# Fitting a minibinder to an Algimonas response regulator

A phenylalanine sat in the middle of the site, on a helix that also offered a proline, a leucine and an isoleucine, with acidic side chains scattered around them. The target was a response regulator from Algimonas, possibly just one domain of it, and the binder was a 67-residue helical miniprotein.

Target sequence: MARVWSPLATGDIIMTEDAADLGNKRIRVLVVEDEPLIAFDLISEIESGNHDVVGQCATAAKAISLAETLKPDIIVMDIGLMGQADGLDAAREIRTRFGIGCIFVSATLDRVAPEQWHEIDPVALIRKPYRDDALDKAISRAVTG

Starting binder sequence: PSEEERKAIKKRMRRVLREELEELQEELKRERGGKLSEEAQEALLQLARRMMRRMNAVLDEIFEALD

Computed backbone of the complex, before any changes:
């Protein structure tokens, strides 16, 4: 499976019809965010990209439970300093138990050791603040791999 | 309006709604000692989503009337 966020080391350029297909494919997304209006923005942005937000929760424990019951295609996890360790642990468990990947959105991604990212195998890492289309691009690329 | 213009208008309206709801959230926090319960947070999220869905429906009616 080709990685969406990891271009080939050889500098390959991928110019395919997949870009048009990405616009038509509905991805089932679980949103993890504890601030309600930030969650609202994330959900609205994902839905404007023609994807389905199948659930939302505010805690790492609920993210694991909902991943099990909802079986989303991908998880968008907006973690802050207070929840960073719990979010990483949840992402690791969800990947290990269910094979579901996470896109992380955070201002503090640099605080995570490279070894921890390897274990989690995230779909993408998006540093806040980010460009308007970065999240939609990350979601869309996750399904073309 | 074009599909791009419709999307831009909806995005602008989302920003306006977000700003008004932020003011509400801050007022509620002041009444509650600076923190919202989990139940109030969930209610605020659901309110925001319901309001945006209704606004989008009305905008779509307006866009169709302009065609």
């Amino acid at each position: 499976m080709a990685r969406v966020w990891s271009p080939l080391a050889t500098g390959d350029i991928i110019m395919t019809e997949d870009a048009a297909d990405l616009g038509n494919k509905r991805i089932r997304v679980l949103v993890v965010e504890d601030e309600p209006l930030i969650a609202f923005d994330l959900i609205s942005e994902i839905e404007s990209g023609n994807h389905d937000v199948v659930g939302q929760c505010a805690t790492a424990a609920k993210a694991i439970s909902l991943a099990e019951t909802l079986k989303p295609d991908i998880i968008v996890m907006d973690i802050g300093l207070m929840g960073q360790a719990d979010g990483l642990d949840a992402a690791r468990e969800i990947r290990t138990r269910f094979g579901i990947g996470c896109i992380f959105v955070s201002a503090t991604l640099d605080r995570v050791a490279p070894e921890q990212w390897h274990e989690i195998d995230p779909v993408a890492l998006i540093r806040k603040p980010y460009r308007d289309d970065a999240l939609d691009k990350a979601i869309s690329r996750a399904v073309t791999g | 309006p074009s599909e791009e213009e419709r999307k831009a208008i909806k995005k602008r309206m989302r920003r306006v709604l977000r700003e008004e709801l932020e003011e509400l959230q801050e007022e509620l926090k002041r009444e509650r000692g600076g923190k919202l319960s989990e139940e109030a947070q969930e209610a605020l999220l659901q309110l925001a989503r319901r309001m945006m869905r209704r606004m989008n429906a009305v905008l779509d009616e307006i866009f169709e009337a302009l065609d």

Every structure and effect here came from model predictions, not from measurements.

The binder started with two helices laid against the target, around that phenylalanine, Phe40. At each step, a script mutated the best binder so far, called the working design, and the variant was compared with it. All mutations were on the binder.

## Step 1: p.Leu45Met

Leu45, on the binder's second helix, packed against the target's Pro36, Ala39, Phe40, Ile43 and Gln56. With methionine in its place, predicted binding fell sharply, and the mutation was dropped. The model could not place the variant with confidence. Methionine is also hydrophobic, so leucine's compact, branched shape may have been what suited this patch.

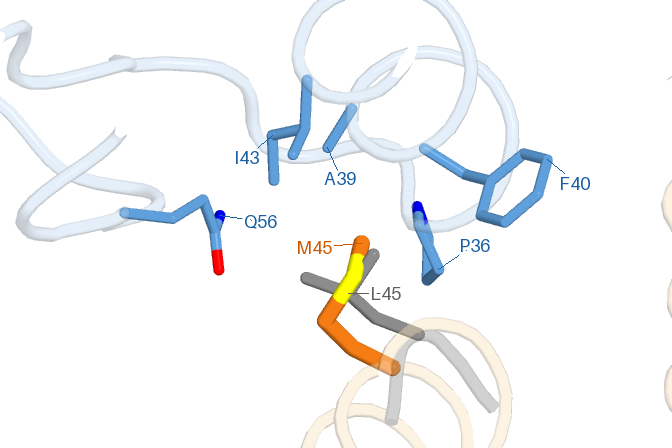
Close-up of p.Leu45Met near the target's Pro36, Ala39, Phe40, Ile43 and Gln56, with the old side chain gray, the new one orange and target residues blue. Here and below, any dashes link polar atoms that lie close in one sampled model; the text counts only contacts that most of the models share.

## Step 2: p.Arg49Glu

One turn along, Arg49 leaned on the target's Ile43 and formed a salt bridge with its Glu47. Once glutamate was introduced, the modelled interaction weakened drastically, so arginine stayed. No reliable pose emerged. A plausible cause was the negative charge brought close to the equally negative Glu47.

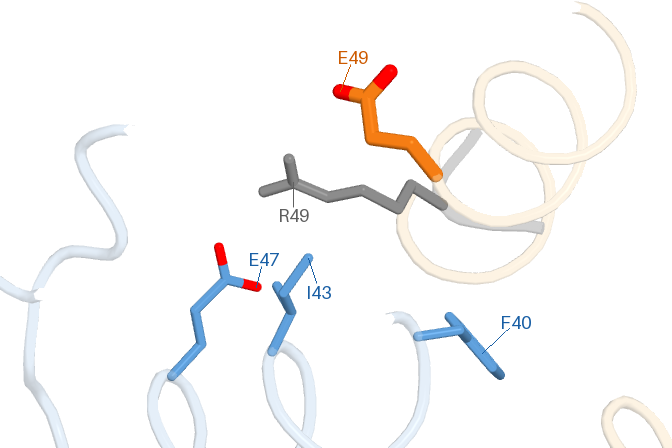
The p.Arg49Glu variant laid onto the earlier pose, beside the target's Phe40, Ile43 and Glu47.

## Step 3: p.Gln41Lys

Gln41, on the second helix, rested against the target's Pro36. Per the model, lysine there probably boosted affinity, and this variant became the working design. Lys41 kept the proline contact, while the binder's Arg14 gained a hydrogen bond to the backbone of the target's Ser44. A positive charge may have suited the target's nearby Asp34 and Glu35, although no salt bridge appeared.

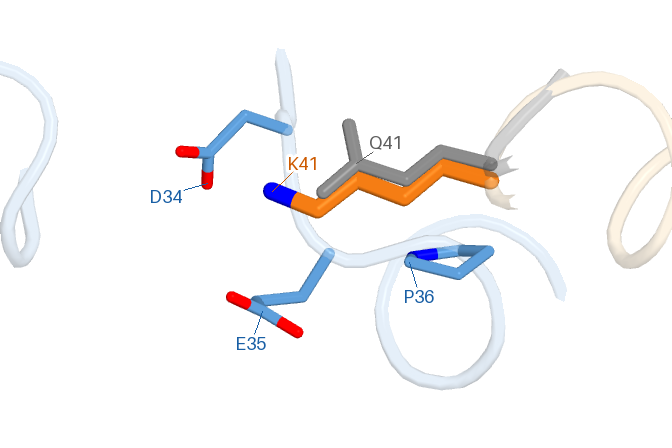
Close-up of p.Gln41Lys with the target's Asp34, Glu35 and Pro36.

## Step 4: p.Arg18Ser

Arg18, on the first helix, packed against the target's Leu37, Phe40 and Asp41, formed a salt bridge with Asp41 and hydrogen-bonded to the Leu37 backbone. When serine was introduced into the working design, predicted binding declined, and the variant was set aside. Ser18 managed only a hydrogen bond to that aspartate. It presumably lacked both the reach for packing and the charge for pairing.

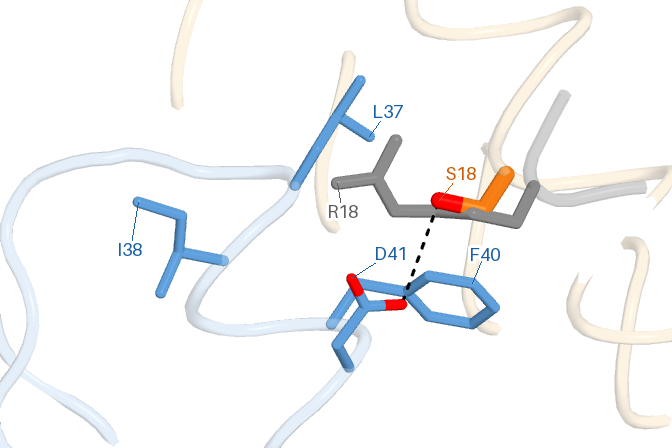
Close-up of p.Arg18Ser with the target's Leu37, Ile38, Phe40 and Asp41.

## Step 5: p.Lys41Tyr

The binder's Lys41 lay on the target's Pro36. From what the model said, tyrosine likely diminished binding a great deal, so lysine remained. The complex had no dependable pose to inspect. Aromatic rings often stack well on proline, but this one may have been too bulky, and it removed the positive charge beside an acidic loop.

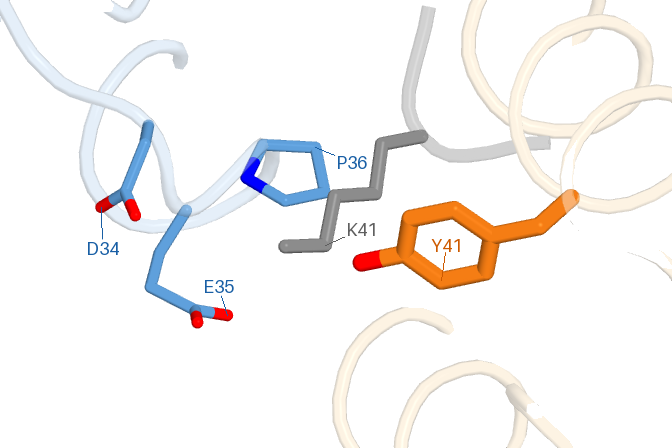
The p.Lys41Tyr variant overlaid on the earlier pose, near the target's Asp34, Glu35 and Pro36.

## Step 6: p.Leu17Ile/p.Met52Phe

Leu17, on the first helix, only grazed the target's Phe40, while Met52 packed on it from the second. With isoleucine and phenylalanine in those places, computed binding was about flat, and neither was kept. Both new side chains touched Phe40, and Phe52 also reached the target's Ser44. The binder's Arg14 picked up the target's Glu45 but lost its bond to the Ser44 backbone, so gains and losses may have cancelled.

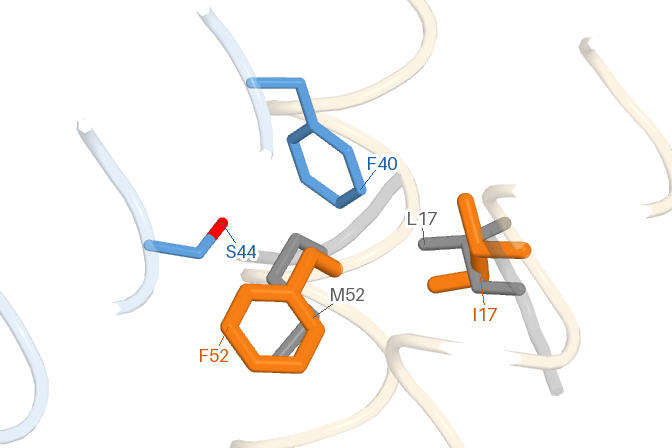
Close-up of p.Leu17Ile/p.Met52Phe with the target's Phe40 and Ser44.

## Step 7: p.Leu17Lys

Here Leu17, at the fringe of the target's Phe40, became lysine. Predicted binding turned steeply downward, and leucine was retained. The model found no convincing arrangement for the complex. Since isoleucine had been tolerated as part of a pair, the position probably needed a nonpolar side chain, whether beside Phe40 or between the binder's own helices.

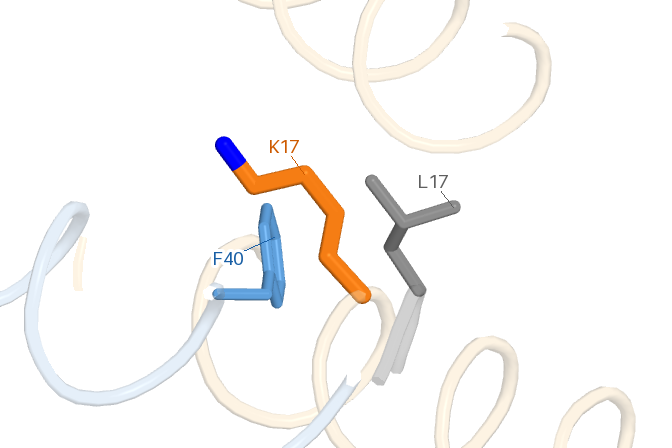
The p.Leu17Lys variant placed on the earlier pose, next to the target's Phe40.

## Step 8: p.Leu21Val/p.Gln25Lys

Leu21 and Gln25, a turn apart on the first helix, both touched the target's Leu37. Once valine and lysine replaced them, the predicted interaction weakened, and the pair was discarded. Val21 still met Leu37, and Lys25 formed a salt bridge with the target's Glu35. However, the binder's Leu44 came off Leu37 and its Leu45 came off Pro36. The new bridge apparently did not pay for the lost packing, though neither mutation could be blamed individually.

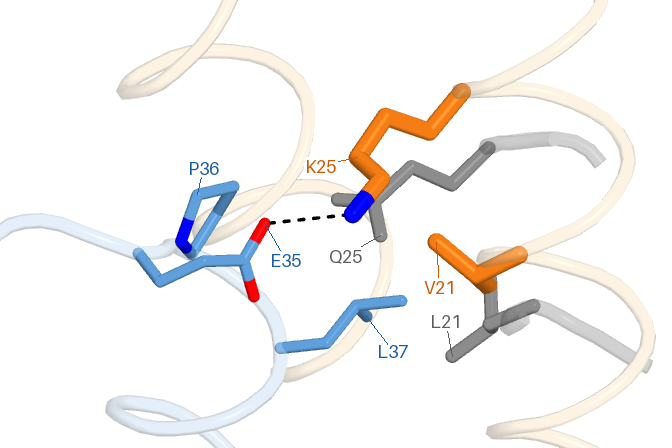
Close-up of p.Leu21Val/p.Gln25Lys with the target's Glu35, Pro36 and Leu37.

## Step 9: p.Arg14Tyr/p.Gln25Leu

On the first helix, Arg14 packed on the target's Phe40 and Ser44 and bonded to the serine's backbone, while Gln25 touched Leu37. The model suggested that tyrosine and leucine together probably lowered affinity, so they went no further.

Tyr14 packed on the target's Phe40, Asp41 and Ser44 and hydrogen-bonded to Asp41, and Leu25 moved to Pro36. The binder's Arg49 bonded to the target's Val53 backbone, and its Arg53 paired with Glu47. But the binder's Leu44 lost Pro36 and Leu37, and Leu45 lost Pro36. Again, added polar contacts seemed a poor trade for hydrophobic ones.

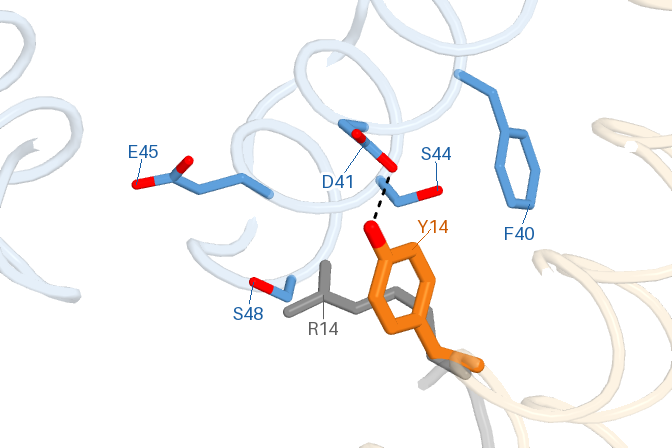
Close-up of p.Arg14Tyr with the target's Phe40, Asp41, Ser44, Glu45 and Ser48.

## Step 10: p.Leu21Trp

The binder's Leu21 sat against the target's Leu37. When tryptophan took its place, predicted binding declined severely, and the mutation was rejected. No trustworthy pose came out. The large indole ring probably could not fit where leucine had met leucine.

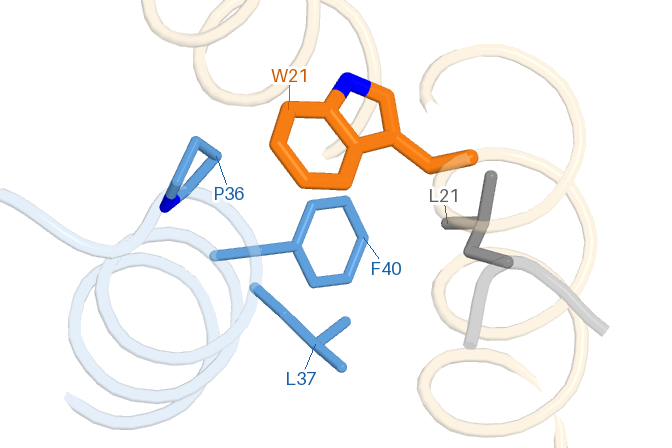
Close-up of p.Leu21Trp with the target's Pro36, Leu37 and Phe40.

## Step 11: p.Glu22Ile

In the working design, Glu22 on the first helix just brushed the target's Leu37. Going by the model, isoleucine likely cut binding substantially, so glutamate stayed. Ile22 did pack on Leu37, but the binder's Arg18 lost its packing on Leu37 and Phe40, and Arg14 lost its bond to the target's Ser44 backbone. Glutamate may have helped position Arg18, one turn away.

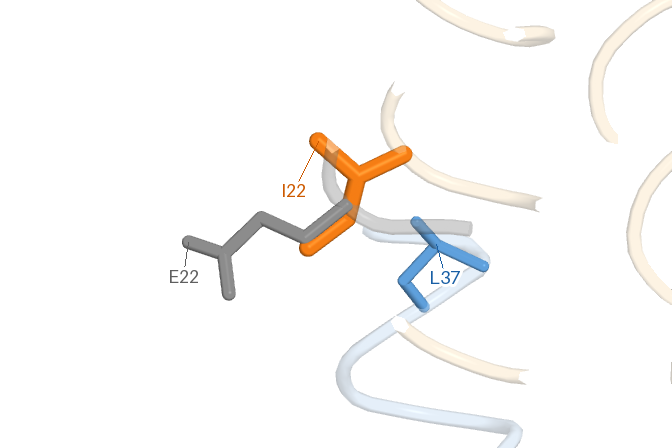
Close-up of p.Glu22Ile with the target's Leu37.

## Step 12: p.Arg18Phe/p.Gln25Leu

Arg18 spanned the target's Leu37, Phe40 and Asp41, and Gln25 touched Leu37. With phenylalanine and leucine substituted, computed binding was far down against the working design, and both were dropped. The pose was too uncertain to read. Phenylalanine could not pair with the target's Asp41, a likely cost given the serine result, but p.Gln25Leu may have contributed too.

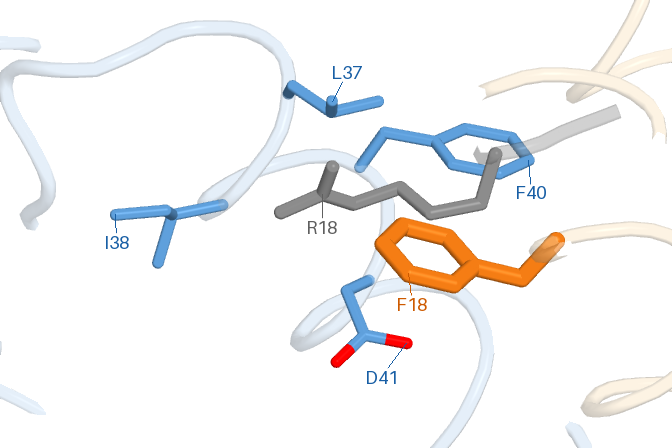
Close-up of p.Arg18Phe with the target's Leu37, Ile38, Phe40 and Asp41.

## Step 13: p.Glu61Arg

Glu61, late in the second helix, had no lasting contact with the target. Swapping it for arginine left predicted binding essentially level, and the working design was unchanged. Arg61 made no stable contact either, so the charge reversal was probably too remote to matter.

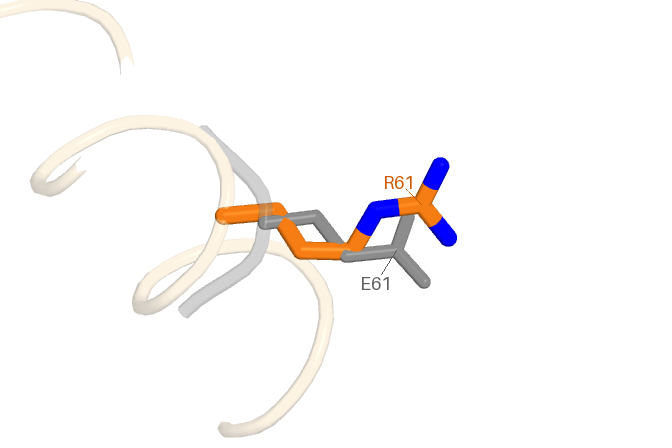
Close-up of p.Glu61Arg, with no target residue near enough to draw.

## Step 14: p.Glu42Gln/p.Met52Tyr

On the second helix, Glu42 made no consistent target contact, and Met52 lay on the target's Phe40. Once glutamine and tyrosine were introduced, the modelled interaction strengthened, and this variant became the working design.

Gln42 hydrogen-bonded to the target's Gln56, and Tyr52 covered Phe40 and Ser44, although the binder's Arg14 gave up its bond to the Ser44 backbone. The new bond, the broader ring and the removal of a negative charge near an acidic surface were all plausible contributors, but the two mutations were never tested separately.

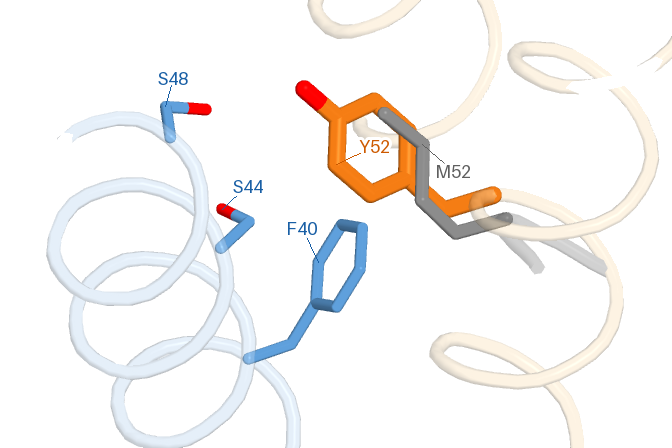
Close-up of p.Met52Tyr with the target's Phe40, Ser44 and Ser48.

## Step 15: p.Lys41Val

The binder's Lys41 still rested on the target's Pro36. Per the model, valine probably lowered affinity by a wide margin, and it was not adopted. Val41 touched the proline, and Arg49 gained a bond to the target's Val53 backbone, but the binder's Leu21 and Leu44 both left Leu37, and Leu45 left Pro36. A short, uncharged side chain with poor helix propensity may have unsettled this end of the interface.

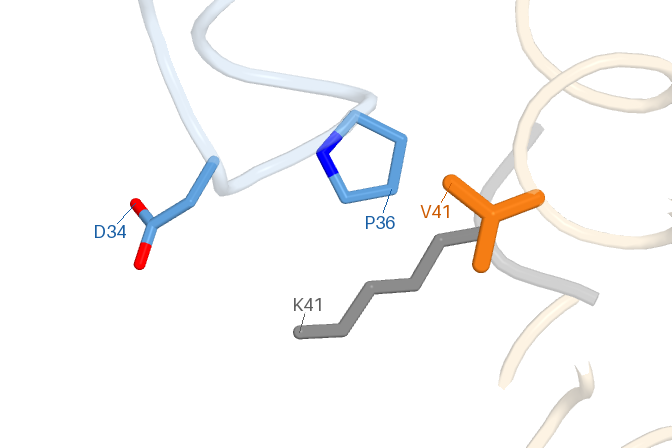
Close-up of p.Lys41Val with the target's Asp34 and Pro36.

## Step 16: p.Leu21Met/p.Lys41Arg

Leu21 packed on the target's Leu37, and Lys41 on its Pro36. When methionine and arginine entered the working design, predicted binding declined, so the pair was left behind. Both kept their partners, and the binder's Arg49 even reached the target's Phe40. The contacts did not explain the decline.

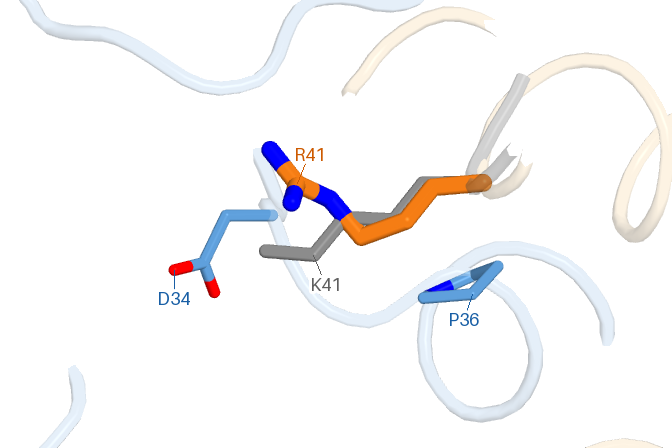
Close-up of p.Lys41Arg with the target's Asp34 and Pro36.

## Step 17: p.Gln42Arg/p.Leu44Phe

The binder's Gln42 bonded to the target's Gln56, and its Leu44 packed on Pro36 and Leu37. From what the model said, arginine and phenylalanine together likely had little effect on binding, and they were not carried forward. Arg42 found no regular partner, while Phe44 kept leucine's contacts. Either the Gln56 bond mattered little, or something in the pair offset its loss.

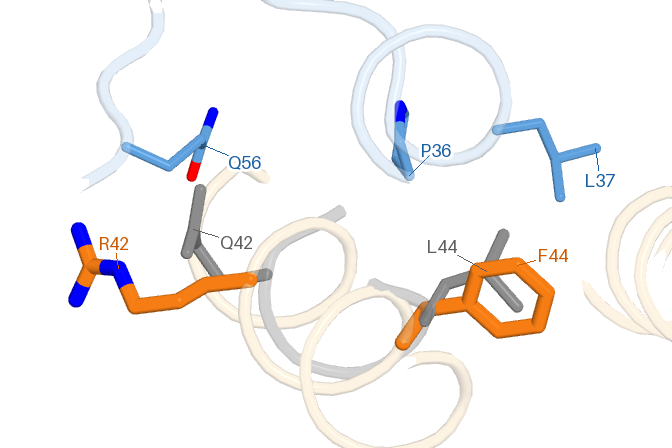
Close-up of p.Gln42Arg/p.Leu44Phe with the target's Pro36, Leu37 and Gln56.

## Step 18: p.Arg49Leu

Arg49 lay against the target's Ile43 and paired with its Glu47. With leucine there, predicted binding was up, and the variant took over as the working design. Leu49 packed on both Phe40 and Ile43. The binder's Tyr52 gained a hydrogen bond to the target's Ser44 backbone, while Leu45 let go of Ile43. Hydrophobic packing thus seemed worth more than the salt bridge, which suggested that glutamate's earlier problem was its own charge more than the missing bridge.

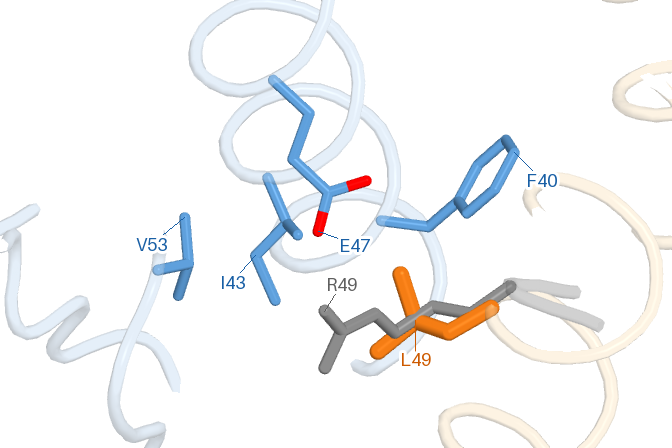
Close-up of p.Arg49Leu with the target's Phe40, Ile43, Glu47 and Val53.

## Step 19: p.Lys11Arg/p.Leu44Phe

Lys11, on the first helix, had paired with the target's Asp132 at the start but by now had no persistent contact. Leu44 sat on the target's Pro36 and Leu37. With arginine and phenylalanine in their places, predicted binding showed no clear direction, and neither was kept.

Arg11 touched Asp132, and Phe44 retained both partners. The binder's Leu17 gained Phe40 while Leu21 lost Leu37, and Arg14 traded a salt bridge with the target's Asp41 for a bond to its Ser44 backbone. These exchanges may have roughly balanced.

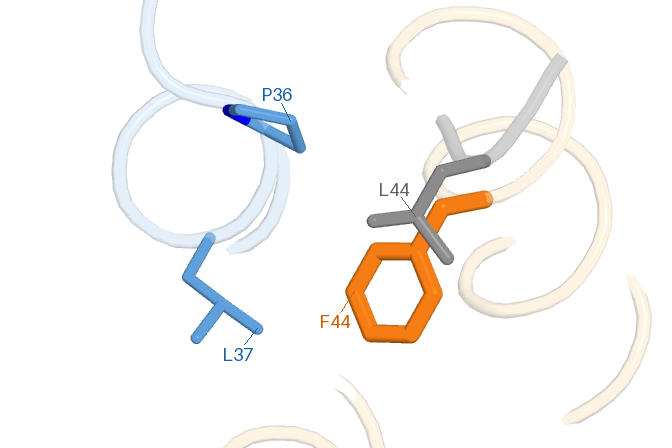
Close-up of p.Leu44Phe with the target's Pro36 and Leu37.

## The final design

The best design overall came from step 18 and carried p.Gln41Lys/p.Glu42Gln/p.Arg49Leu/p.Met52Tyr. It was predicted to bind far better than the starting binder, with a confidently modelled interface.

Final binder sequence: PSEEERKAIKKRMRRVLREELEELQEELKRERGGKLSEEAKQALLQLALRMYRRMNAVLDEIFEALD

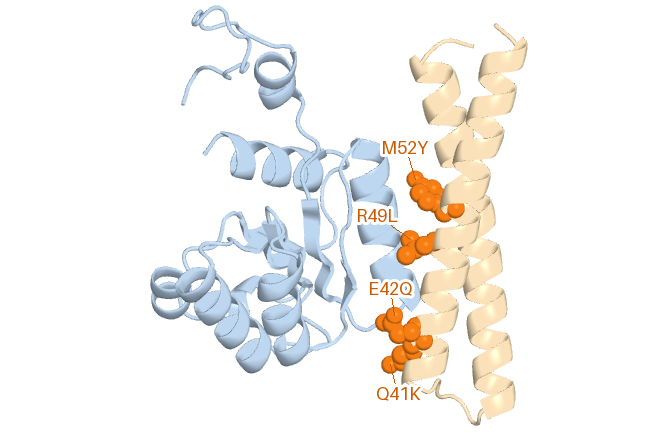
The whole final complex, with the target pale blue, the binder pale orange and side chains that differ from the start as orange spheres.

## What this target wanted

The predictions favored hydrophobic cover for the target's Phe40 and its neighbors. On the binder, that meant leucine at 45 and 49, with Ala48 and Tyr52 also against the ring. Around the target's Pro36 and Leu37, they favored leucine at binder position 21 and leucine, or apparently phenylalanine, at 44. Position 17 did best kept nonpolar.

At the rim, they favored long, positive side chains: Arg14 and Arg18 paired with the target's Asp41, and Lys41 on its Pro36. The binder's Arg53 supplied a salt bridge to Glu47, and Gln42 bonded to the target's Gln56, though that bond's value was uncertain. Glu22 and Gln25 were best left beside Leu37.

The predictions argued against an acid at binder position 49, lysine at 17, methionine at 45, tryptophan at 21, isoleucine at 22, tyrosine or valine at 41, and giving up arginine at 18. Above all, they disfavored new contacts that came at the cost of existing packing on the target's Pro36, Leu37 and Phe40.